# Tuning a nanobody's loops against a serralysin C-terminal domain

The starting design is a 123-residue nanobody that rests all three of its binding loops (CDR1, CDR2 and CDR3) on a peptidase M10 serralysin C-terminal domain-containing protein from Arsenophonus. The target sequence may be just one domain of that protein. All structures and changes in binding described here are computed, and none has been checked by measurement.

Target sequence: MPDNSMRYGTDKNDDLYGSDSNDTLFGNNGDDKLSGGKGNDILFGGCGNDHLSGGSGDDKLFGGSGNDHLFGDSGNDNLYGDKGADRLTGGEGNDTFNYLSLDDSLSESPDTITDFEMGKDKIDISTLNIDPDDNFVAIQLVDHFTHRKNEMLFSYSEQENLTKLMLDHDGDGVGEFQINIIGKMNDITNIKLLM

Starting nanobody: QVQLQESGGGLVQAGGSLRLSCTASGRTLGLVIYGWFRQAPGKDREFVAAILWDGTPLDNAGSVKGRFTISRDNAKNTVYLQMNSLKPEDTAVYYCAASRGGFGLGPGDFDYWGQGTQVTVSS

The two are predicted to dock like this:
Amino acid sequence: MPDNSMRYGTDKNDDLYGSDSNDTLFGNNGDDKLSGGKGNDILFGGCGNDHLSGGSGDDKLFGGSGNDHLFGDSGNDNLYGDKGADRLTGGEGNDTFNYLSLDDSLSESPDTITDFEMGKDKIDISTLNIDPDDNFVAIQLVDHFTHRKNEMLFSYSEQENLTKLMLDHDGDGVGEFQINIIGKMNDITNIKLLM
Amino acid sequence: QVQLQESGGGLVQAGGSLRLSCTASGRTLGLVIYGWFRQAPGKDREFVAAILWDGTPLDNAGSVKGRFTISRDNAKNTVYLQMNSLKPEDTAVYYCAASRGGFGLGPGDFDYWGQGTQVTVSS
Repeated sequence: MPDNSMRYGTDKNDDLYGSDSNDTLFGNNGDDKLSGGKGNDILFGGCGNDHLSGGSGDDKLFGGSGNDHLFGDSGNDNLYGDKGADRLTGGEGNDTFNYLSLDDSLSESPDTITDFEMGKDKIDISTLNIDPDDNFVAIQLVDHFTHRKNEMLFSYSEQENLTKLMLDHDGDGVGEFQINIIGKMNDITNIKLLM
Repeated sequence: QVQLQESGGGLVQAGGSLRLSCTASGRTLGLVIYGWFRQAPGKDREFVAAILWDGTPLDNAGSVKGRFTISRDNAKNTVYLQMNSLKPEDTAVYYCAASRGGFGLGPGDFDYWGQGTQVTVSS
């Protein structure tokens, strides 16, 4: 099948494989394994704890709900962990880790980016910069929370070997949104944030 | 609270064209997939086309492939359905839909729906 194809799993644990063409895979319910193969693929894990591999090409991976493992592999990939505590590995190329909602990486169940490459990869939180009431409120990078809305803080936990990106969206002095990045990010200006 | 507003429907002769628009407003953050569905009298709502929030097309129903094109203007938060070579069989109410999750392209996979716009294709 050399054309773009749609492939659907069931409500059970499925193994779905794309072709060498641009494919779209839906895992649906269950703990699924999705592999795009070659081509520019789109993978949706659905519900459950899913494993998504983009393969080669410029892929888009959506984990869905549950604790998912997303691997872009090679190419310039776009990874969306969505809800749950997800592990995101960009792989080779210029990869983007996308967050479309605060619920995508809650501080009590944060995502982990396992291989962020400074100078190549990006974390895109630009969609969080828009007030739902149509009042634009810019995210402010701070060194400590001051009880103002949309303050962002980076801190390194030596115990966990994680750099934590935290966002206090509602201004209560506690971050609601958190992304973990494995390793020490000594100069946060080298982390490309799309804000 | 997301609101989807369709426009552009109307009466058109077979072979003609229409362009439908769907503007999203309110709490649109986190929407991943936008779609068009249609419902002819006495029939179930059926999938027409879908697009990702970033403008990447996902799929078109086989019955409209080559004739209908979905697109999105991010700056206007608006999704379009360009309908060419219209047939009487395309007569239906067309609904815009949006989803926060990517579980499939069936009607049950979409969280938000517009009120619909009538398209009538005369022979």

Residues are numbered sequentially along each chain, not by an antibody scheme.

Much of the binding site is a set of strands bearing hydrophobic side chains. The nanobody's Val32, Ile33, Leu52, Leu58 and Leu105 together cover the target's Phe26, Ile42, Phe44 and Phe62. Nearby, the nanobody's Asp54 forms a salt bridge, while its Arg27, Leu29 and Phe103 reach the edges of the site.

Each mutant is compared with the parent sequence, meaning the best design up to that point.

## Contacts across the three loops

The first mutant changes Leu29 to Ser, Phe103 to Tyr and Leu105 to Arg. In the parent, Leu29 lies against the target's Thr127 and Ile130, Phe103 against its Gly46 and Cys47, and Leu105 against its Phe26. Predicted binding is much weaker, and no reliable pose emerges. All three swaps add polarity at hydrophobic contacts, a plausible cost, but their effects cannot be separated.

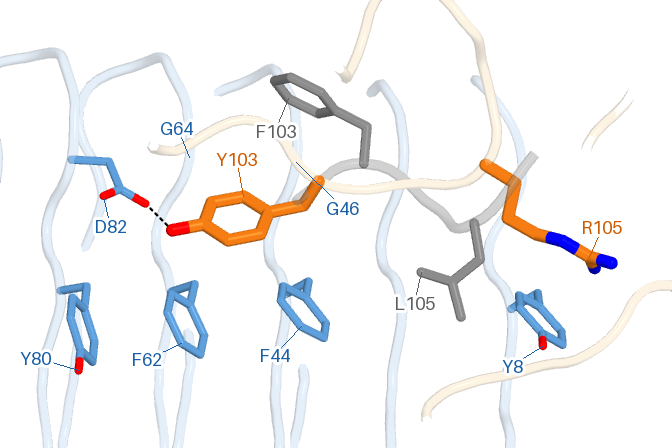
Phe103 to Tyr and Leu105 to Arg near target Tyr8, Phe44, Gly46 and Phe62, with old side chains in gray, new ones in orange and target residues in blue. Each close-up shows one of several predicted models, with close polar atoms joined by dashes; the discussion ignores those that don't recur across predictions.

Next comes Asp54 to Glu, which lengthens the CDR2 side chain that pairs with the target's Lys60. This mutant has weaker predicted binding. Its placement is too uncertain to show whether the salt bridge survives, so the contacts offer no explanation.

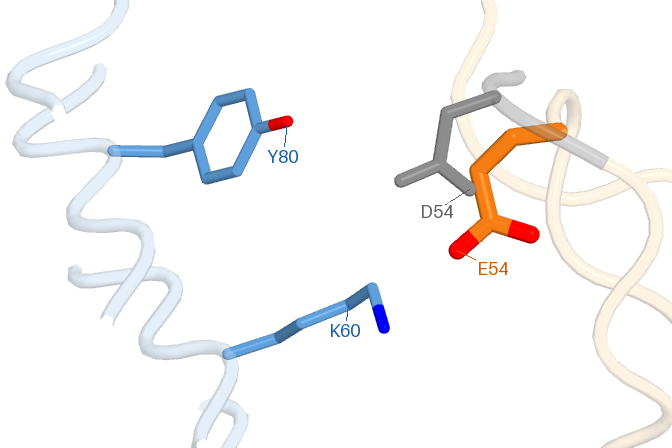
Asp54 to Glu, with target Lys60 and Tyr80.

Asp54 to Glu is then combined with Val32 to Ile and Phe103 to Met. Val32 sits on the target's Phe62, while Asp54 and Phe103 have the partners described above. Predicted binding is stronger, and this mutant becomes the parent sequence.

Ile32 grazes the target's Phe44, Phe62 and Leu100, Glu54 keeps the salt bridge, and Met103 reaches Asn28 and Asn29 as well as Gly46 and Cys47. The nanobody's Trp53 also gains target Phe62, while its Leu58 loses Phe44. Flexible methionine may follow the target's loops better than a ring does, but no one swap can take the credit. A swap that is unfavorable alone can evidently be part of a favorable set.

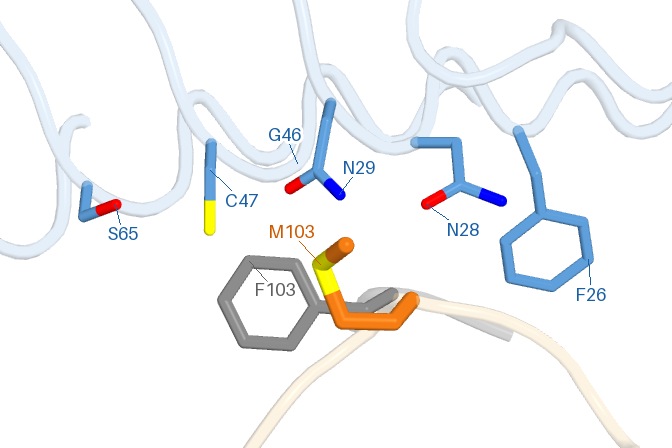
Phe103 to Met, with target Asn28, Asn29, Gly46 and Cys47.

## The aromatic face and its borders

Leu52 to Tyr, Asp59 to Leu and Gly104 to Val are tried together. Leu52 now rests on the target's Phe44 and Phe62, Asp59 meets its Met6, and Gly104 only brushes its Phe26. The result is far weaker predicted binding, with no dependable pose. Added bulk at 52 or 104 could crowd the interface, though any of the three swaps may be responsible.

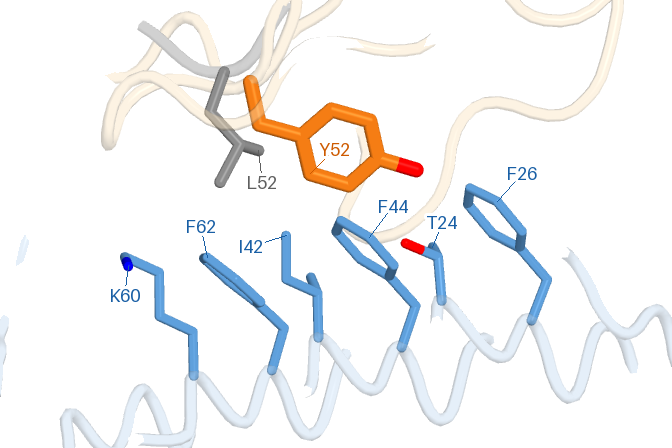
Leu52 to Tyr, with the mutant laid onto the parent's pose, near target Ile42, Phe44 and Phe62.

Trp53 to Gln replaces a large CDR2 ring, which lies on the target's Phe62 and Tyr80, with a polar amide. Predicted binding is essentially unchanged, and the parent stays. Gln53 leans on target Leu100 instead, and the nanobody's Glu54 loses its salt bridge to Lys60. Neither the tryptophan nor that bridge seems indispensable here, perhaps because the new contact compensates.

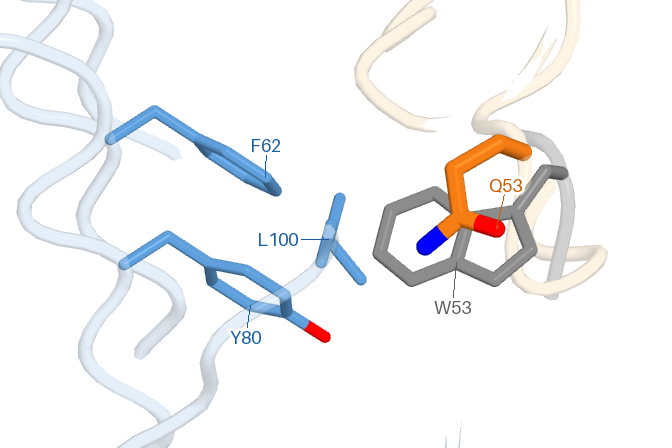
Trp53 to Gln, with target Phe62, Tyr80 and Leu100.

In CDR3, Leu105 to Phe offers the target's Phe26 an aromatic partner in place of an aliphatic one. Binding is predicted to be much weaker, and the nanobody cannot be placed with confidence. Both side chains are hydrophobic, so shape is the likelier problem: a flat, rigid ring may not fit where leucine does.

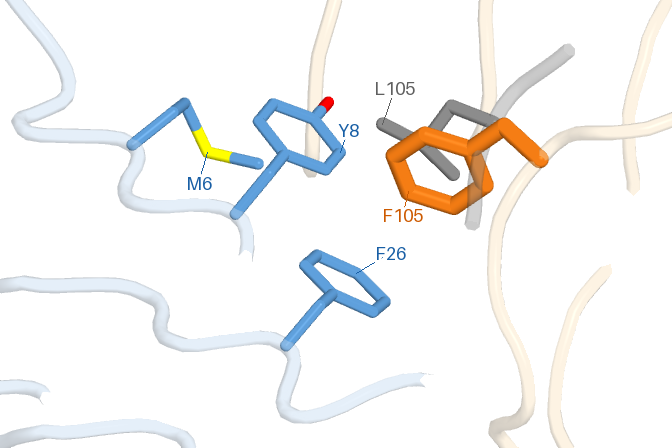
Leu105 to Phe, with target Met6, Tyr8 and Phe26.

Another mutant carries Leu29 to Phe, Trp53 to Asp and Leu105 to Pro. Leu29 only skims the target's Thr127 in this parent, Trp53 covers Phe62 and Tyr80, and Leu105 meets Phe26. Predicted binding becomes far weaker, and the pose is unresolved. A charge beside aromatic rings or a proline constraining CDR3 could each be costly, but this mutant cannot distinguish the causes.

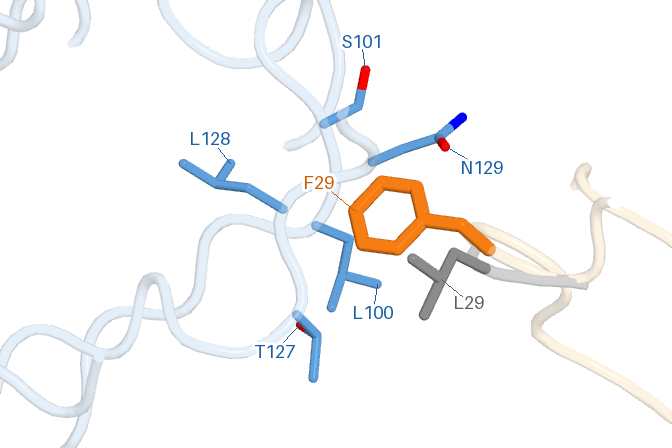
Leu29 to Phe, with the mutant laid onto the parent's pose, near target Leu100, Ser101 and Thr127.

Trp53 to Tyr puts a smaller ring with a hydroxyl at the position facing the target's Phe62 and Tyr80. The prediction is for stronger binding, and Tyr53 joins the parent sequence. It packs against target Tyr80 and Leu100 and forms a hydrogen bond with Tyr80. Tyrosine probably suits this spot because it combines packing with a well-placed polar bond, which neither tryptophan nor glutamine achieves.

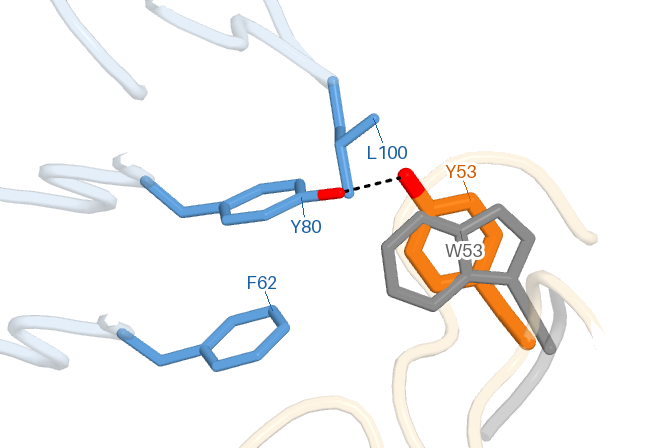
Trp53 to Tyr, with target Phe62, Tyr80 and Leu100.

## The CDR3 tip and the CDR2 flank

Met103 to Arg brings a positive charge to the residue lying across the target's Asn28, Asn29, Gly46 and Cys47. Here predicted binding is weaker. Arg103 keeps only Cys47, although the nanobody's Tyr53 picks up target Phe62. Arginine finds no salt bridge, so its charge may be a poor match for this uncharged patch.

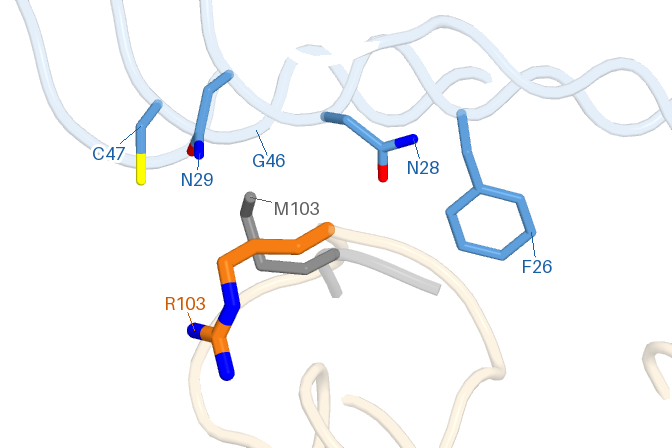
Met103 to Arg, with target Asn28, Asn29, Gly46 and Cys47.

The next swaps are Leu29 to Ser, Tyr53 to Asp and Met103 to Tyr. Leu29 currently touches the target's Ile130, Tyr53 engages Tyr80 and Leu100, and Met103 spans the loops around Asn28 and Cys47. Much weaker binding is predicted, without a trustworthy pose. Giving up the Tyr53 contacts may contribute, but with all three loops altered the cause stays open.

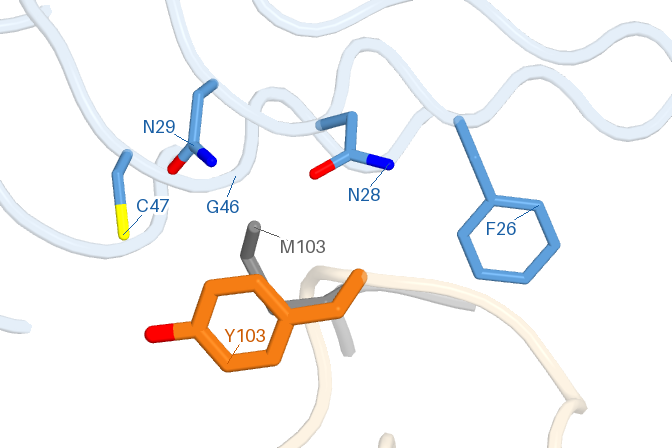
Met103 to Tyr, with the mutant laid onto the parent's pose, near target Asn28, Asn29, Gly46 and Cys47.

Glu54 to Pro removes the acid that pairs with the target's Lys60. Predicted binding is far weaker, and no clear pose is found. The Gln53 mutant lost the same salt bridge at no evident cost, so proline's restriction of the CDR2 backbone may matter as much as the missing charge, or more.

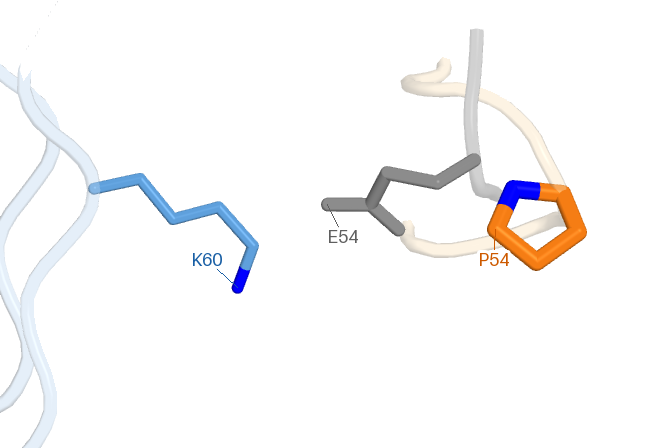
Glu54 to Pro, with target Lys60.

Gly104 to Phe adds a large side chain where CDR3 passes lightly over the target's Tyr8 and Phe26. This makes predicted binding much weaker. Phe104 does contact target Asn28, but the nanobody's Tyr53 loses its hold on Leu100. Glycine's small size and backbone freedom may be what let this loop settle against the surface.

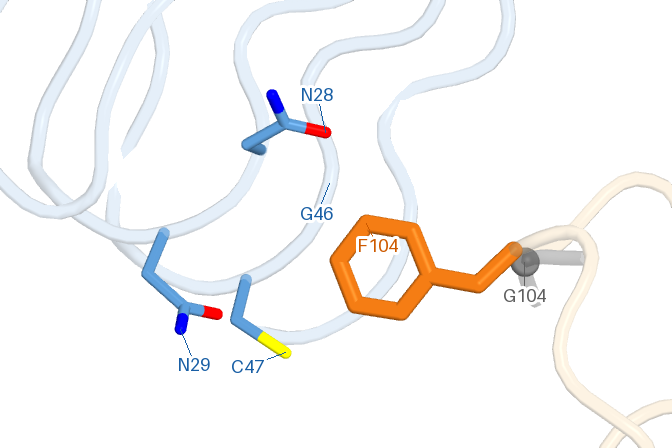
Gly104 to Phe, with the parent laid onto the mutant's pose, near target Asn28, Asn29, Gly46 and Cys47.

Asp59 to Phe gives the target's Met6, which the aspartate touches, a hydrophobic neighbor. The mutant's predicted binding is far weaker, and its position on the target is uncertain. The contacts do not explain this. Possibly the site lacks room, or aspartate helps shape the nanobody's own loop.

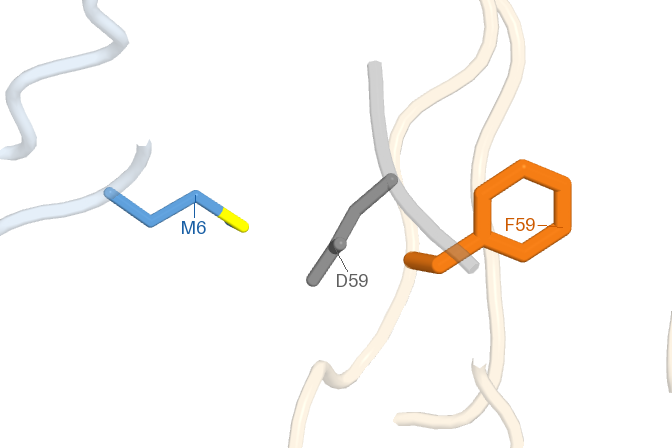
Asp59 to Phe, with target Met6.

Met103 to Leu keeps a hydrophobic side chain over the target's Asn28, Asn29, Gly46 and Cys47, but makes it branched. Predicted binding comes out weaker. Leu103 retains Asn28 and Gly46 and loses the other two. Its branched shape may fit these loops awkwardly, which suggests that hydrophobicity alone is not enough.

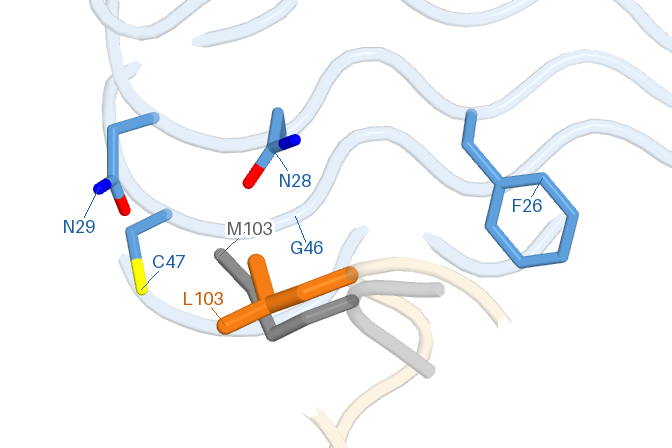
Met103 to Leu, with target Asn28, Asn29, Gly46 and Cys47.

## The CDR1 edge and CDR3

Gly26 to Asn adds a side chain at a CDR1 position with no steady target contact. Predicted binding is much stronger, and the mutant takes over as the parent sequence.

Asn26 packs against the target's Pro132, and its neighbors gain contacts too. The nanobody's Arg27 forms a salt bridge with target Asp134, while its Thr28 makes a backbone hydrogen bond to Ser101 and rests on Asp131. Replacing glycine probably favors a loop shape that presents this whole stretch to the target.

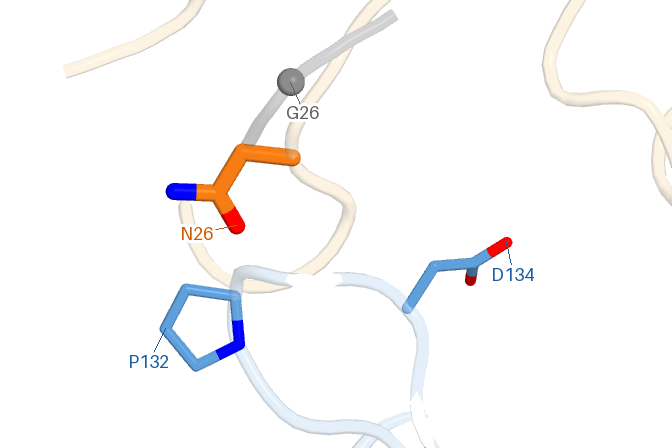
Gly26 to Asn, with target Pro132 and Asp134.

Asn26 to Leu, Arg27 to Asn and Leu105 to Trp follow as a group. Asn26 lies on the target's Pro132, Arg27 touches Ile130 and pairs with Asp134, and Leu105 sits on Phe26. Far weaker predicted binding results, and the pose shifts. Leu26 makes no steady contact, Asn27 just reaches Asp134, and the nanobody's Thr28 loses Ser101, Asp131 and Pro132. Trp105 still meets Phe26. The loss of CDR1's grip is a likely cause, though the bulky tryptophan could help drive the shift.

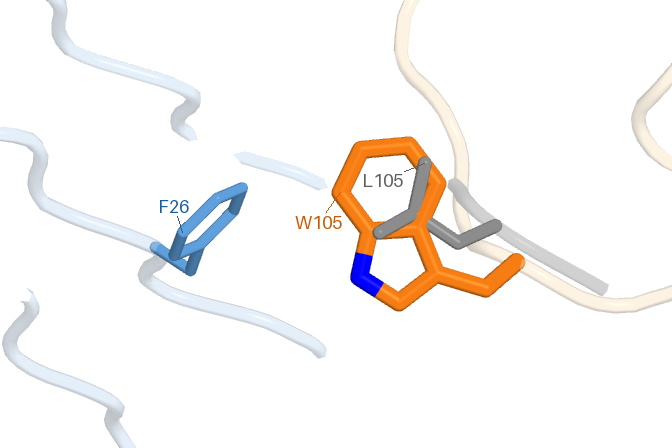
Leu105 to Trp, with the parent laid onto the mutant's pose, beside target Phe26.

Met103 to Ser shortens the side chain facing the target's Asn28, Asn29, Gly46 and Cys47. Predicted binding stays about the same, so the parent keeps methionine. Ser103 lightly touches those residues and Phe26, while the nanobody's Glu54 stops packing against Lys60. Since serine matches methionine where leucine and arginine fall short, avoiding a poor fit may matter more here than making extensive contact.

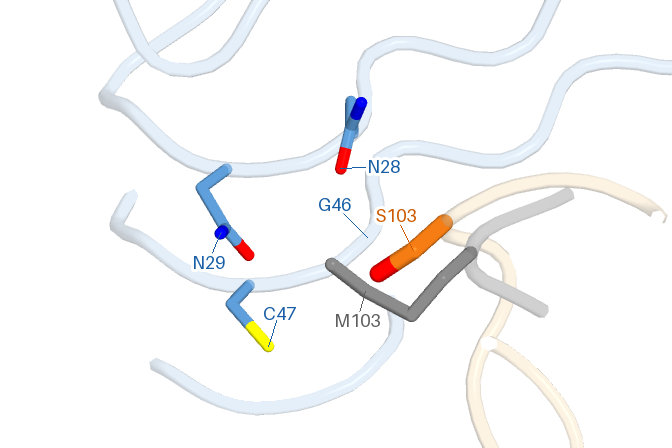
Met103 to Ser, with target Asn28, Asn29, Gly46 and Cys47.

Leu105 to Pro, now on its own, replaces the leucine resting on the target's Phe26. Binding is predicted to be far weaker. Pro105 contacts target Tyr8 instead, the nanobody's Ile32 and Leu58 lose Phe44, and its Met103 loses Asn29. Proline's short reach and constrained backbone appear to unsettle packing well beyond its own site.

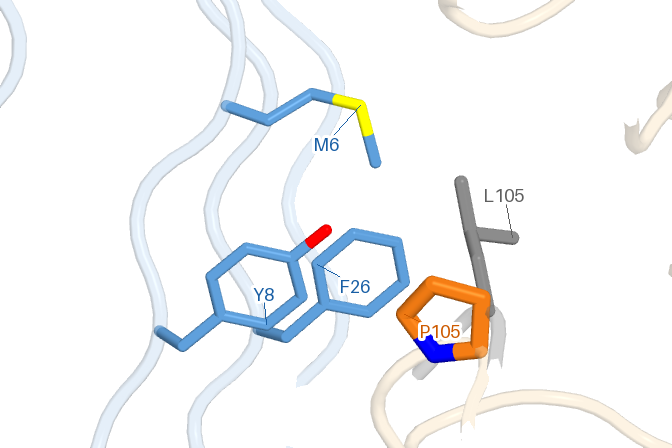
Leu105 to Pro, with target Met6, Tyr8 and Phe26.

## What the target asks of a binder

The best design carries Gly26 to Asn, Val32 to Ile, Trp53 to Tyr, Asp54 to Glu and Phe103 to Met. Its predicted binding is much stronger than that of the start, and its interface is modelled with confidence.

Final nanobody: QVQLQESGGGLVQAGGSLRLSCTASNRTLGLIIYGWFRQAPGKDREFVAAILYEGTPLDNAGSVKGRFTISRDNAKNTVYLQMNSLKPEDTAVYYCAASRGGMGLGPGDFDYWGQGTQVTVSS

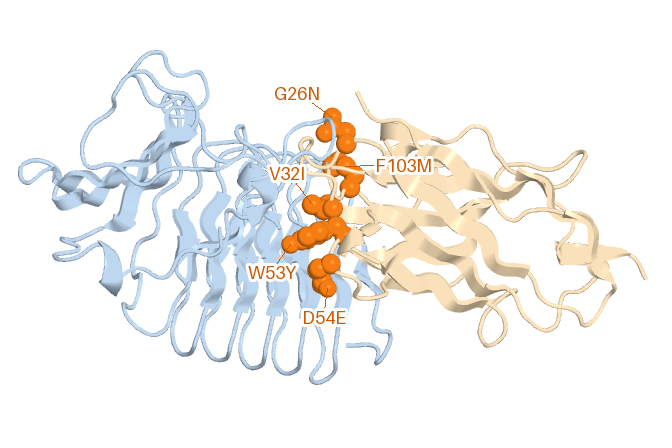
The whole final complex, with the target in pale blue, the nanobody in pale orange and side chains that differ from the start as orange spheres.

The predictions favor an aliphatic center, with the nanobody's Ile32, Ile33, Leu52, Leu58 and Leu105 covering the target's Phe26, Ile42, Phe44 and Phe62. Every mutant that replaces Leu105 has much weaker predicted binding, although only phenylalanine and proline are tested alone.

Around that center, they favor well-placed polar groups. The nanobody's Tyr53 packs and hydrogen bonds with target Tyr80, and its Glu54 pairs with Lys60. In CDR1, Asn26, Arg27 and Thr28 engage the target's Ser101 and the loop from Ile130 to Asp134. In the final model, the nanobody's Arg100 also forms salt bridges with target Asp103 and Asp104, despite the like charge of nearby Lys83, though no swap tests its importance.

At nanobody position 103, the predictions favor methionine or serine over leucine or arginine. They also favor keeping Asp59 and Gly104, and avoiding phenylalanine at 59, 104 and 105 and proline at 54 and 105.